# Changes to a minibinder against a bacterial nucleotide pyrophosphohydrolase

The target was a bacterial nucleotide pyrophosphohydrolase.

Target sequence: MDLDRAMFNPASVFASPGAVCDAQDLSHAQKVEILRRWEYDARELQVAAEENMGEGSEELLDEILAALHQLGAGIDLDNSPPTKQGGF

Starting binder: PPSLKQRIKRKIFKIVLRILQAIREYLIKLIEALGRKYFEEIAKLYRNIRRAILRIYRRIARNL

Backbone model:
């Protein structure tokens, strides 16, 4: 794995943010750093798209945040209880 | 359906993305040539370049 390319241009190395979590040759800290850098890039692009086109692709950013959450590095870690089954 | 202005904005944004990708490919080669100790400075340079390009894009898109 070219770590410099993964850190600098993760979309050229990984097909999706989830693929970062699955990488066998990365440490946990490396995975988190790659995803944090990717999040910053995606957020800047999404802001530009939303301001000027009236819509943005939130799918990539959502995938990055989900991958960070899977690694225990989510920004807003709410202790959500397990989904309760409907009692009615 | 998307308006003509929205289609033009999207087309220009795709060109911006291609430019940013080309800049990244050039800068990663620079990191390889100069060594990893320059990684953070080159990454910071890229972020400043992207910010400047996106400011130009937003100005263009706002005036369409």
């Amino acid at each position: 794995m070219d770590l410099d390319r993964a850190m600098f241009n993760p979309a050229s190395v990984f097909a999706s943010p989830g693929a970062v979590c699955d990488a066998q040759d990365l440490s946990h800290a490396q995975k988190v750093e790659i995803l944090r850098r990717w999040e910053y890039d995606a957020r800047e692009l999404q802001v530009a798209a939303e301001e000027n086109m009236g819509e943005g692709s939130e799918e990539l950013l959502d995938e990055i945040l989900a991958a960070l959450h899977q690694l225990g590095a989510g920004i807003d870690l709410d202790n959500s209880p397990p989904t309760k089954q409907g009692g009615f | 359906p998307p308006s003509l202005k929205q289609r033009i904005k999207r087309k220009i944004f795709k060109i911006v993305l291609r430019i940013l990708q080309a800049i990244r490919e050039y800068l990663i080669k620079l990191i390889e040539a100069l060594g990893r100790k320059y990684f953070e400075e080159i990454a910071k340079l890229y972020r400043n370049i992207r910010r400047a390009i996106l400011r130009i894009y937003r100005r263009i898109a706002r005036n369409l």

All structures and binding outcomes here were computed predictions, not laboratory measurements.

## Ile31Arg

Ile31, in the binder's first helix, grazed target Asp4 and Phe8. The Ile31Arg mutant was predicted to lower affinity, so the starting design remained the incumbent. Arginine formed a salt bridge with Asp4, but binder Ile28 lost contact with that residue. A charge beside Phe8 may have cost more than the bridge repaid.

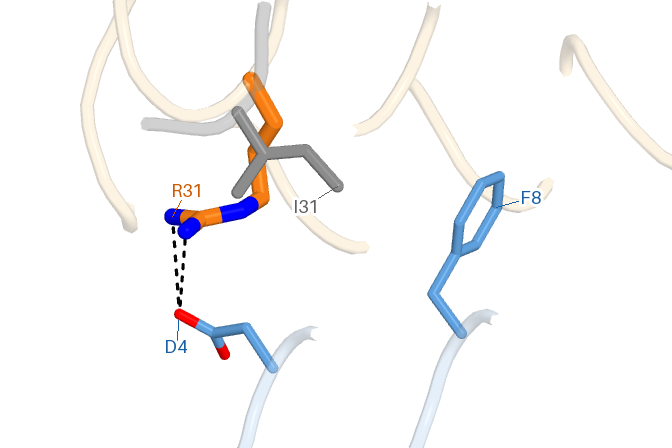
Ile31Arg beside target Asp4 and Phe8, with the old side chain gray, the new one orange and target residues blue. Dashes in these pictures mark polar contacts in a single prediction; the text follows the consensus of the predictions, so the two can differ.

## Gln6His

Gln6, early in the first helix, touched target Met53 and hydrogen-bonded to its backbone. The computed verdict on Gln6His was essentially unchanged binding, and the incumbent stayed. Histidine kept both interactions, which may explain the tie; an added hydrogen bond to target Glu55 brought no evident benefit.

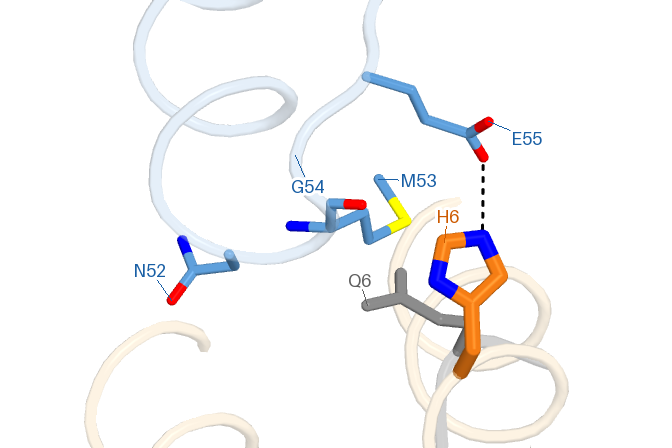
Gln6His with target Asn52, Met53, Gly54 and Glu55.

## Arg36His

Arg36, in the loop between the binder's helices, formed a salt bridge with target Asp4. Arg36His outperformed the incumbent in the predictions and was carried forward. Histidine lay against Asp4 and hydrogen-bonded to it, while binder Glu32 gained a salt bridge with target Arg5. A compact ring may fit here better than a long, flexible cation.

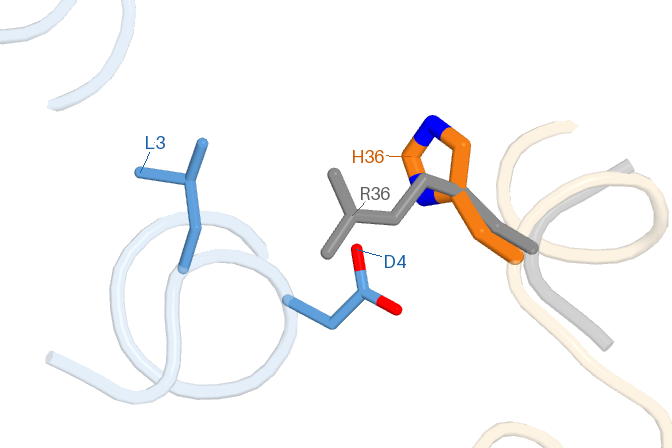
Arg36His with target Leu3 and Asp4.

## Ile31Tyr

In the new incumbent, Ile31 rested against target Asp4 and Phe8. Ile31Tyr left a weaker predicted binder and was dropped. Tyrosine hydrogen-bonded to Asp4 but did not touch Phe8, and binder His36 lost its hold on Asp4. The bulky ring probably competed with the histidine.

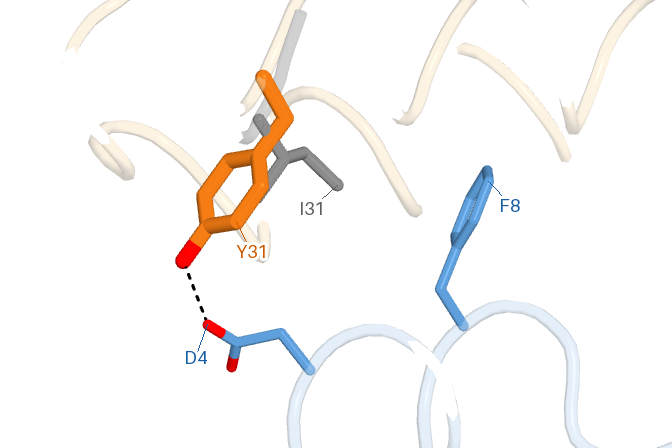
Ile31Tyr with target Asp4 and Phe8.

## Lys9Arg

Lys9, in the first helix, only brushed target Asn52. The Lys9Arg mutant was expected to bind about as well as the incumbent and was not kept. Arginine made equally slight contact, consistent with a conservative swap at the interface's edge.

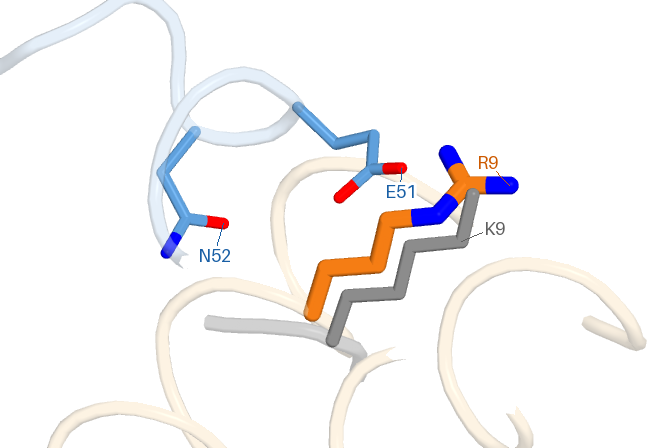
Lys9Arg with target Glu51 and Asn52.

## Ile42Val

Ile42, in the binder's second helix, scarcely reached target Phe8. Ile42Val was predicted to preserve affinity, and the incumbent stood. Valine was just as peripheral, so the missing carbon probably mattered little.

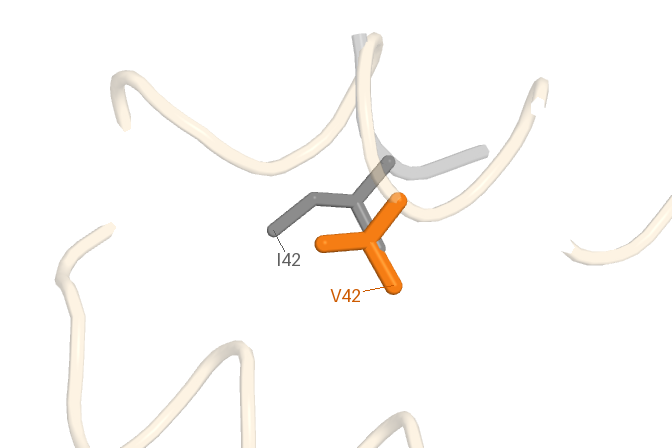
Ile42Val, with no target residue near enough to draw.

## Arg50Asp

Arg50, in the second helix, formed salt bridges with target Asp41 and Glu44. The computed verdict on Arg50Asp was greatly reduced binding, and it was discarded. The mutant could not be placed reliably on the target, so its contacts were unknown. Repulsion between aspartate and the two target acids was a plausible cause.

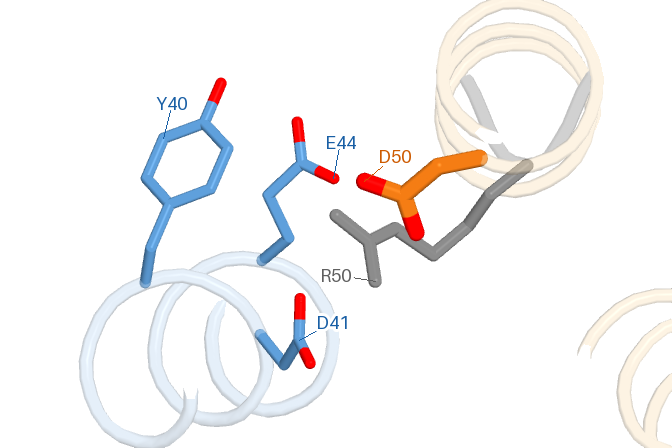
Arg50Asp laid onto the incumbent's pose, with target Tyr40, Asp41 and Glu44.

## His36Lys

The binder's loop residue His36 touched target Asp4 and hydrogen-bonded to it. His36Lys fell far below the incumbent in the predictions, so histidine stayed. Lysine still touched Asp4 but made neither a hydrogen bond nor a salt bridge. Together with the arginine comparison, this suggested that geometry mattered more here than positive charge.

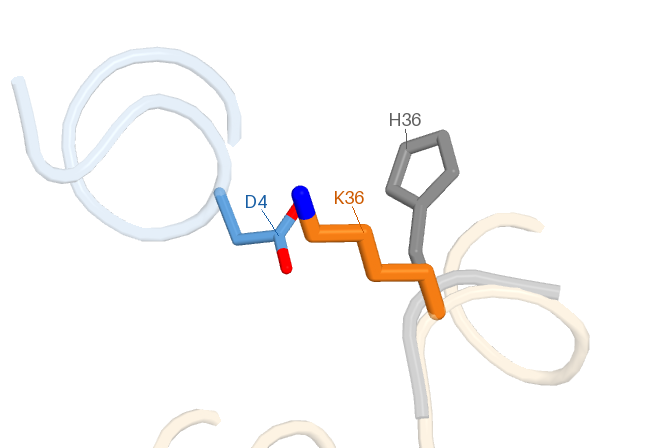
His36Lys with target Asp4.

## Ile28Phe

Ile28, in the first helix, contacted target Asp4, Arg5 and Phe8. Ile28Phe made a stronger predicted binder and joined Arg36His in the incumbent. Phenylalanine met the same partners, perhaps covering them more fully with its broad ring. Elsewhere, binder Leu54 gained contact with target Glu44, while binder Arg24 lost a hydrogen bond to target Asn9.

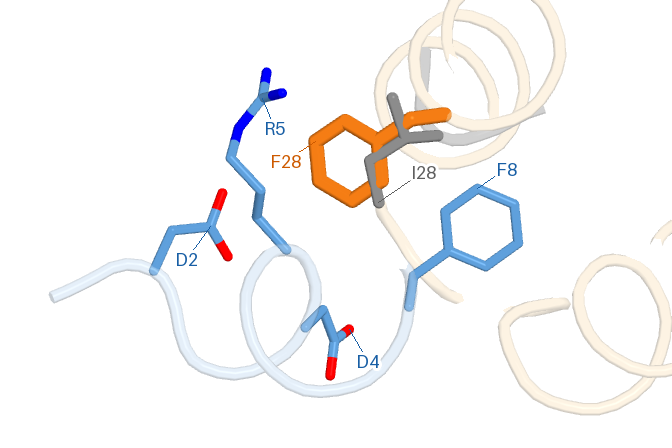
Ile28Phe with target Asp2, Asp4, Arg5 and Phe8.

## Tyr46Arg

Tyr46, in the second helix, leaned on target Phe8. The Tyr46Arg mutant was expected to bind far less tightly than the incumbent and was rejected. Arginine still touched Phe8 and formed a salt bridge with target Asp41, but binder Arg24 lost its interactions with both. The new arginine apparently displaced one that was already well placed.

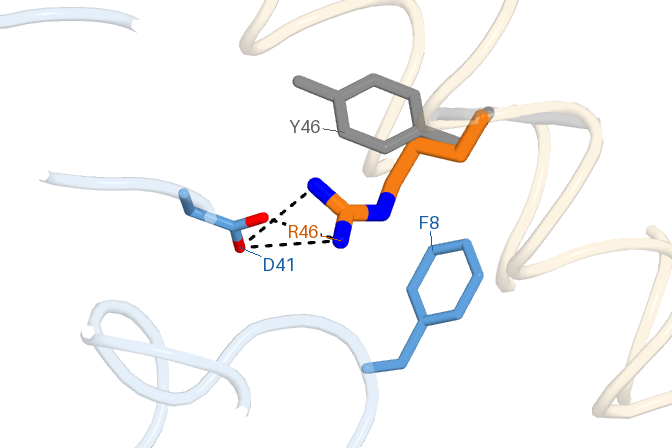
Tyr46Arg with target Phe8 and Asp41.

## Ala43Gln

Ala43, in the second helix, also touched target Phe8. Ala43Gln was classed as preserving predicted affinity and was not adopted. Glutamine kept that contact, suggesting room for a longer side chain. Binder Arg58 lost its salt bridge with target Glu51 at no apparent net cost.

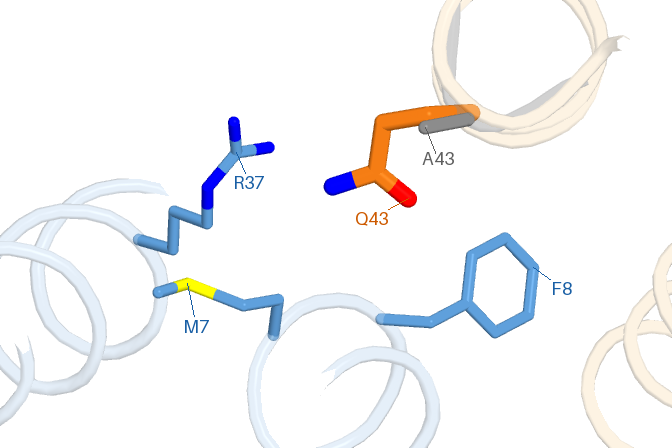
Ala43Gln with target Met7, Phe8 and Arg37.

## Arg50Met

Binder Arg50 still paired with target Asp41 and Glu44. The modelled verdict on Arg50Met was about the same binding, so arginine remained. Methionine lay against both acids and target Tyr40, while binder Arg47 picked up a salt bridge with Asp41. Either these contacts compensated, or the original bridges had contributed little.

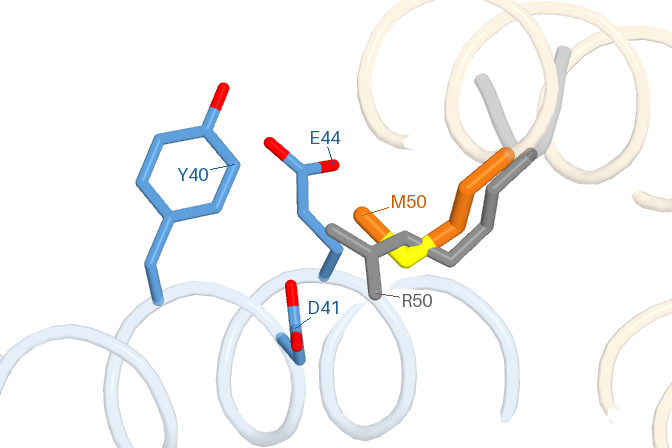
Arg50Met with target Tyr40, Asp41 and Glu44.

## Gln21Glu

Gln21, in the incumbent's first helix, had no consistent partner on the target. Gln21Glu performed like the incumbent in the predictions and was set aside. Glutamate hydrogen-bonded to target Asn9, but binder Glu32 and Arg58 lost their salt bridges, so gains and losses may have cancelled.

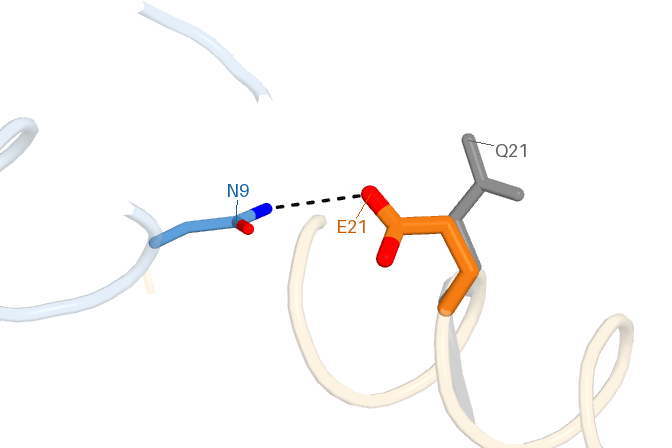
Gln21Glu with target Asn9.

## Ile42Pro

Binder Ile42 had only glancing contact with target Phe8. Ile42Pro left a much weaker predicted binder and was dropped. Proline also just grazed Phe8, but binder Tyr46, a turn away, lost contact with that ring. Since valine had been tolerated, the likely cause was distortion of the second helix: proline lacks the backbone hydrogen needed for helical hydrogen bonding.

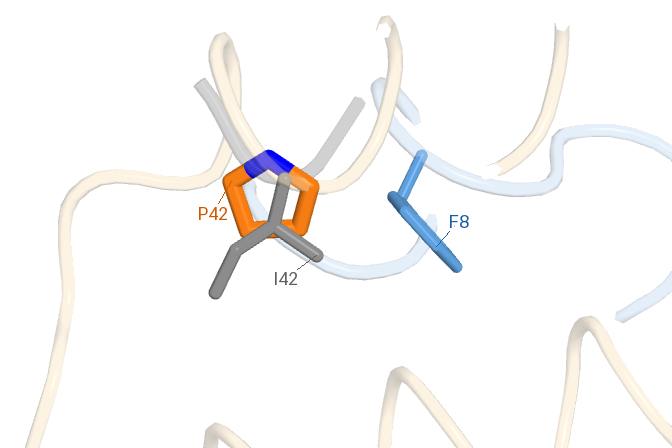
Ile42Pro with target Phe8.

## Arg50Leu

This change again replaced the binder arginine bridging target Asp41 and Glu44. The Arg50Leu mutant was expected to bind about as well as the incumbent, which was retained. Leucine touched only Glu44, and no replacement bridge appeared. Positive charge therefore seemed dispensable here, and aspartate's penalty probably reflected the acid introduced more than the arginine removed.

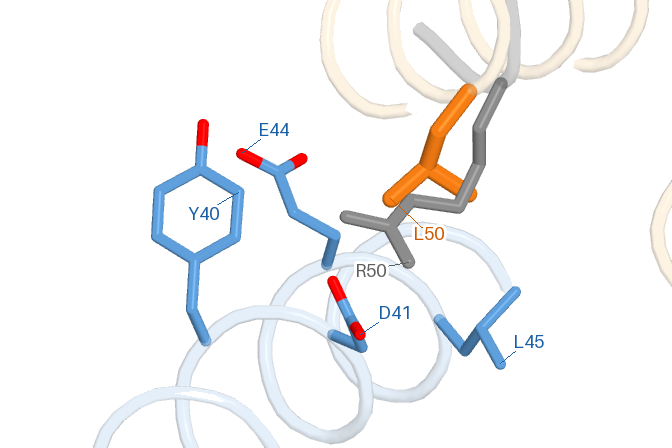
Arg50Leu with target Tyr40, Asp41, Glu44 and Leu45.

## Phe28Glu

Binder Phe28 lay across target Asp4, Arg5 and Phe8. Phe28Glu was predicted to lower affinity, so phenylalanine stayed. Glutamate kept touching Phe8, formed a salt bridge with Arg5 and hydrogen-bonded to target Asn9. However, it lost Asp4, and binder Glu32 lost its own bridge to Arg5. The polar gains probably could not replace the ring's nonpolar surface.

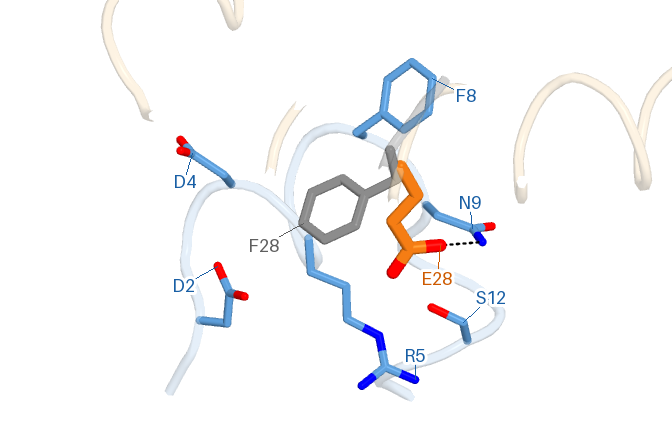
Phe28Glu with target Asp2, Asp4, Arg5, Phe8, Asn9 and Ser12.

## Lys9Arg alongside Phe28

In the incumbent carrying Phe28, Lys9 rested against target Asn52. The computed verdict on Lys9Arg was again unchanged binding, and lysine stayed. Arginine found no lasting partner, further suggesting that this side chain contributed little.

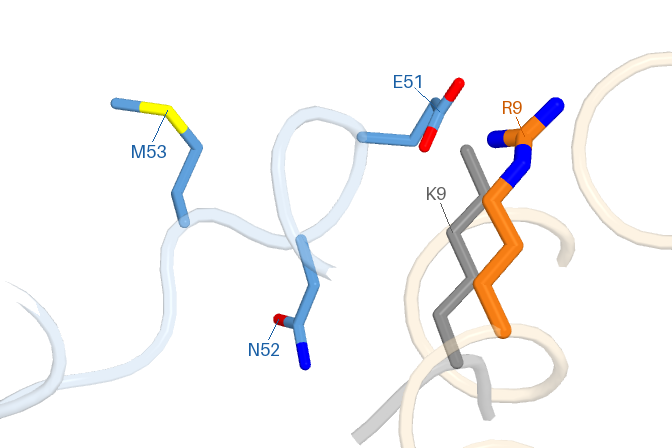
Lys9Arg with target Glu51, Asn52 and Met53.

## The resulting design

The best design was Arg36His + Ile28Phe. It was predicted to bind far better than the starting design, and its interface was modelled with confidence.

Final binder: PPSLKQRIKRKIFKIVLRILQAIREYLFKLIEALGHKYFEEIAKLYRNIRRAILRIYRRIARNL

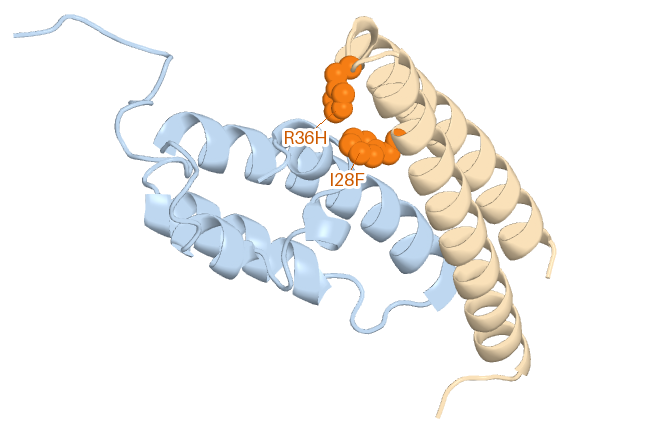
The final complex, with the target pale blue, the binder pale orange and the side chains changed by Arg36His + Ile28Phe as orange spheres.

## What this target wants from a binder

The predictions favored a close fit around target Asp4, Arg5 and Phe8. Both gains came there: an aromatic ring at binder position 28, and a histidine at 36 hydrogen-bonded to Asp4. Binder Leu27, Phe28, Ile31, Phe39, Ala43 and Tyr46 gave Phe8 a largely nonpolar surround, with isoleucine preferred at 31 and tyrosine at 46 among the residues tried. Binder Arg24 linked Phe8 to target Asp41.

Farther along, binder Phe13, Leu17, Leu54 and Tyr57 covered the target helix from Leu45 to Met53. Like Arg24, Leu27 and Phe39, they were never changed, so their importance was inferred from the modelled contacts. Binder positions 6, 9, 21 and 43 tolerated the changes tried, and position 50 accepted arginine, methionine or leucine.

The predictions disfavored acids at binder positions 28 and 50, lysine at 36, proline within the second helix, and arginine or tyrosine replacements that competed with existing contacts. Several mutants gained a salt bridge or hydrogen bond yet fared worse, so a new polar contact had to be weighed against what its neighbors lost.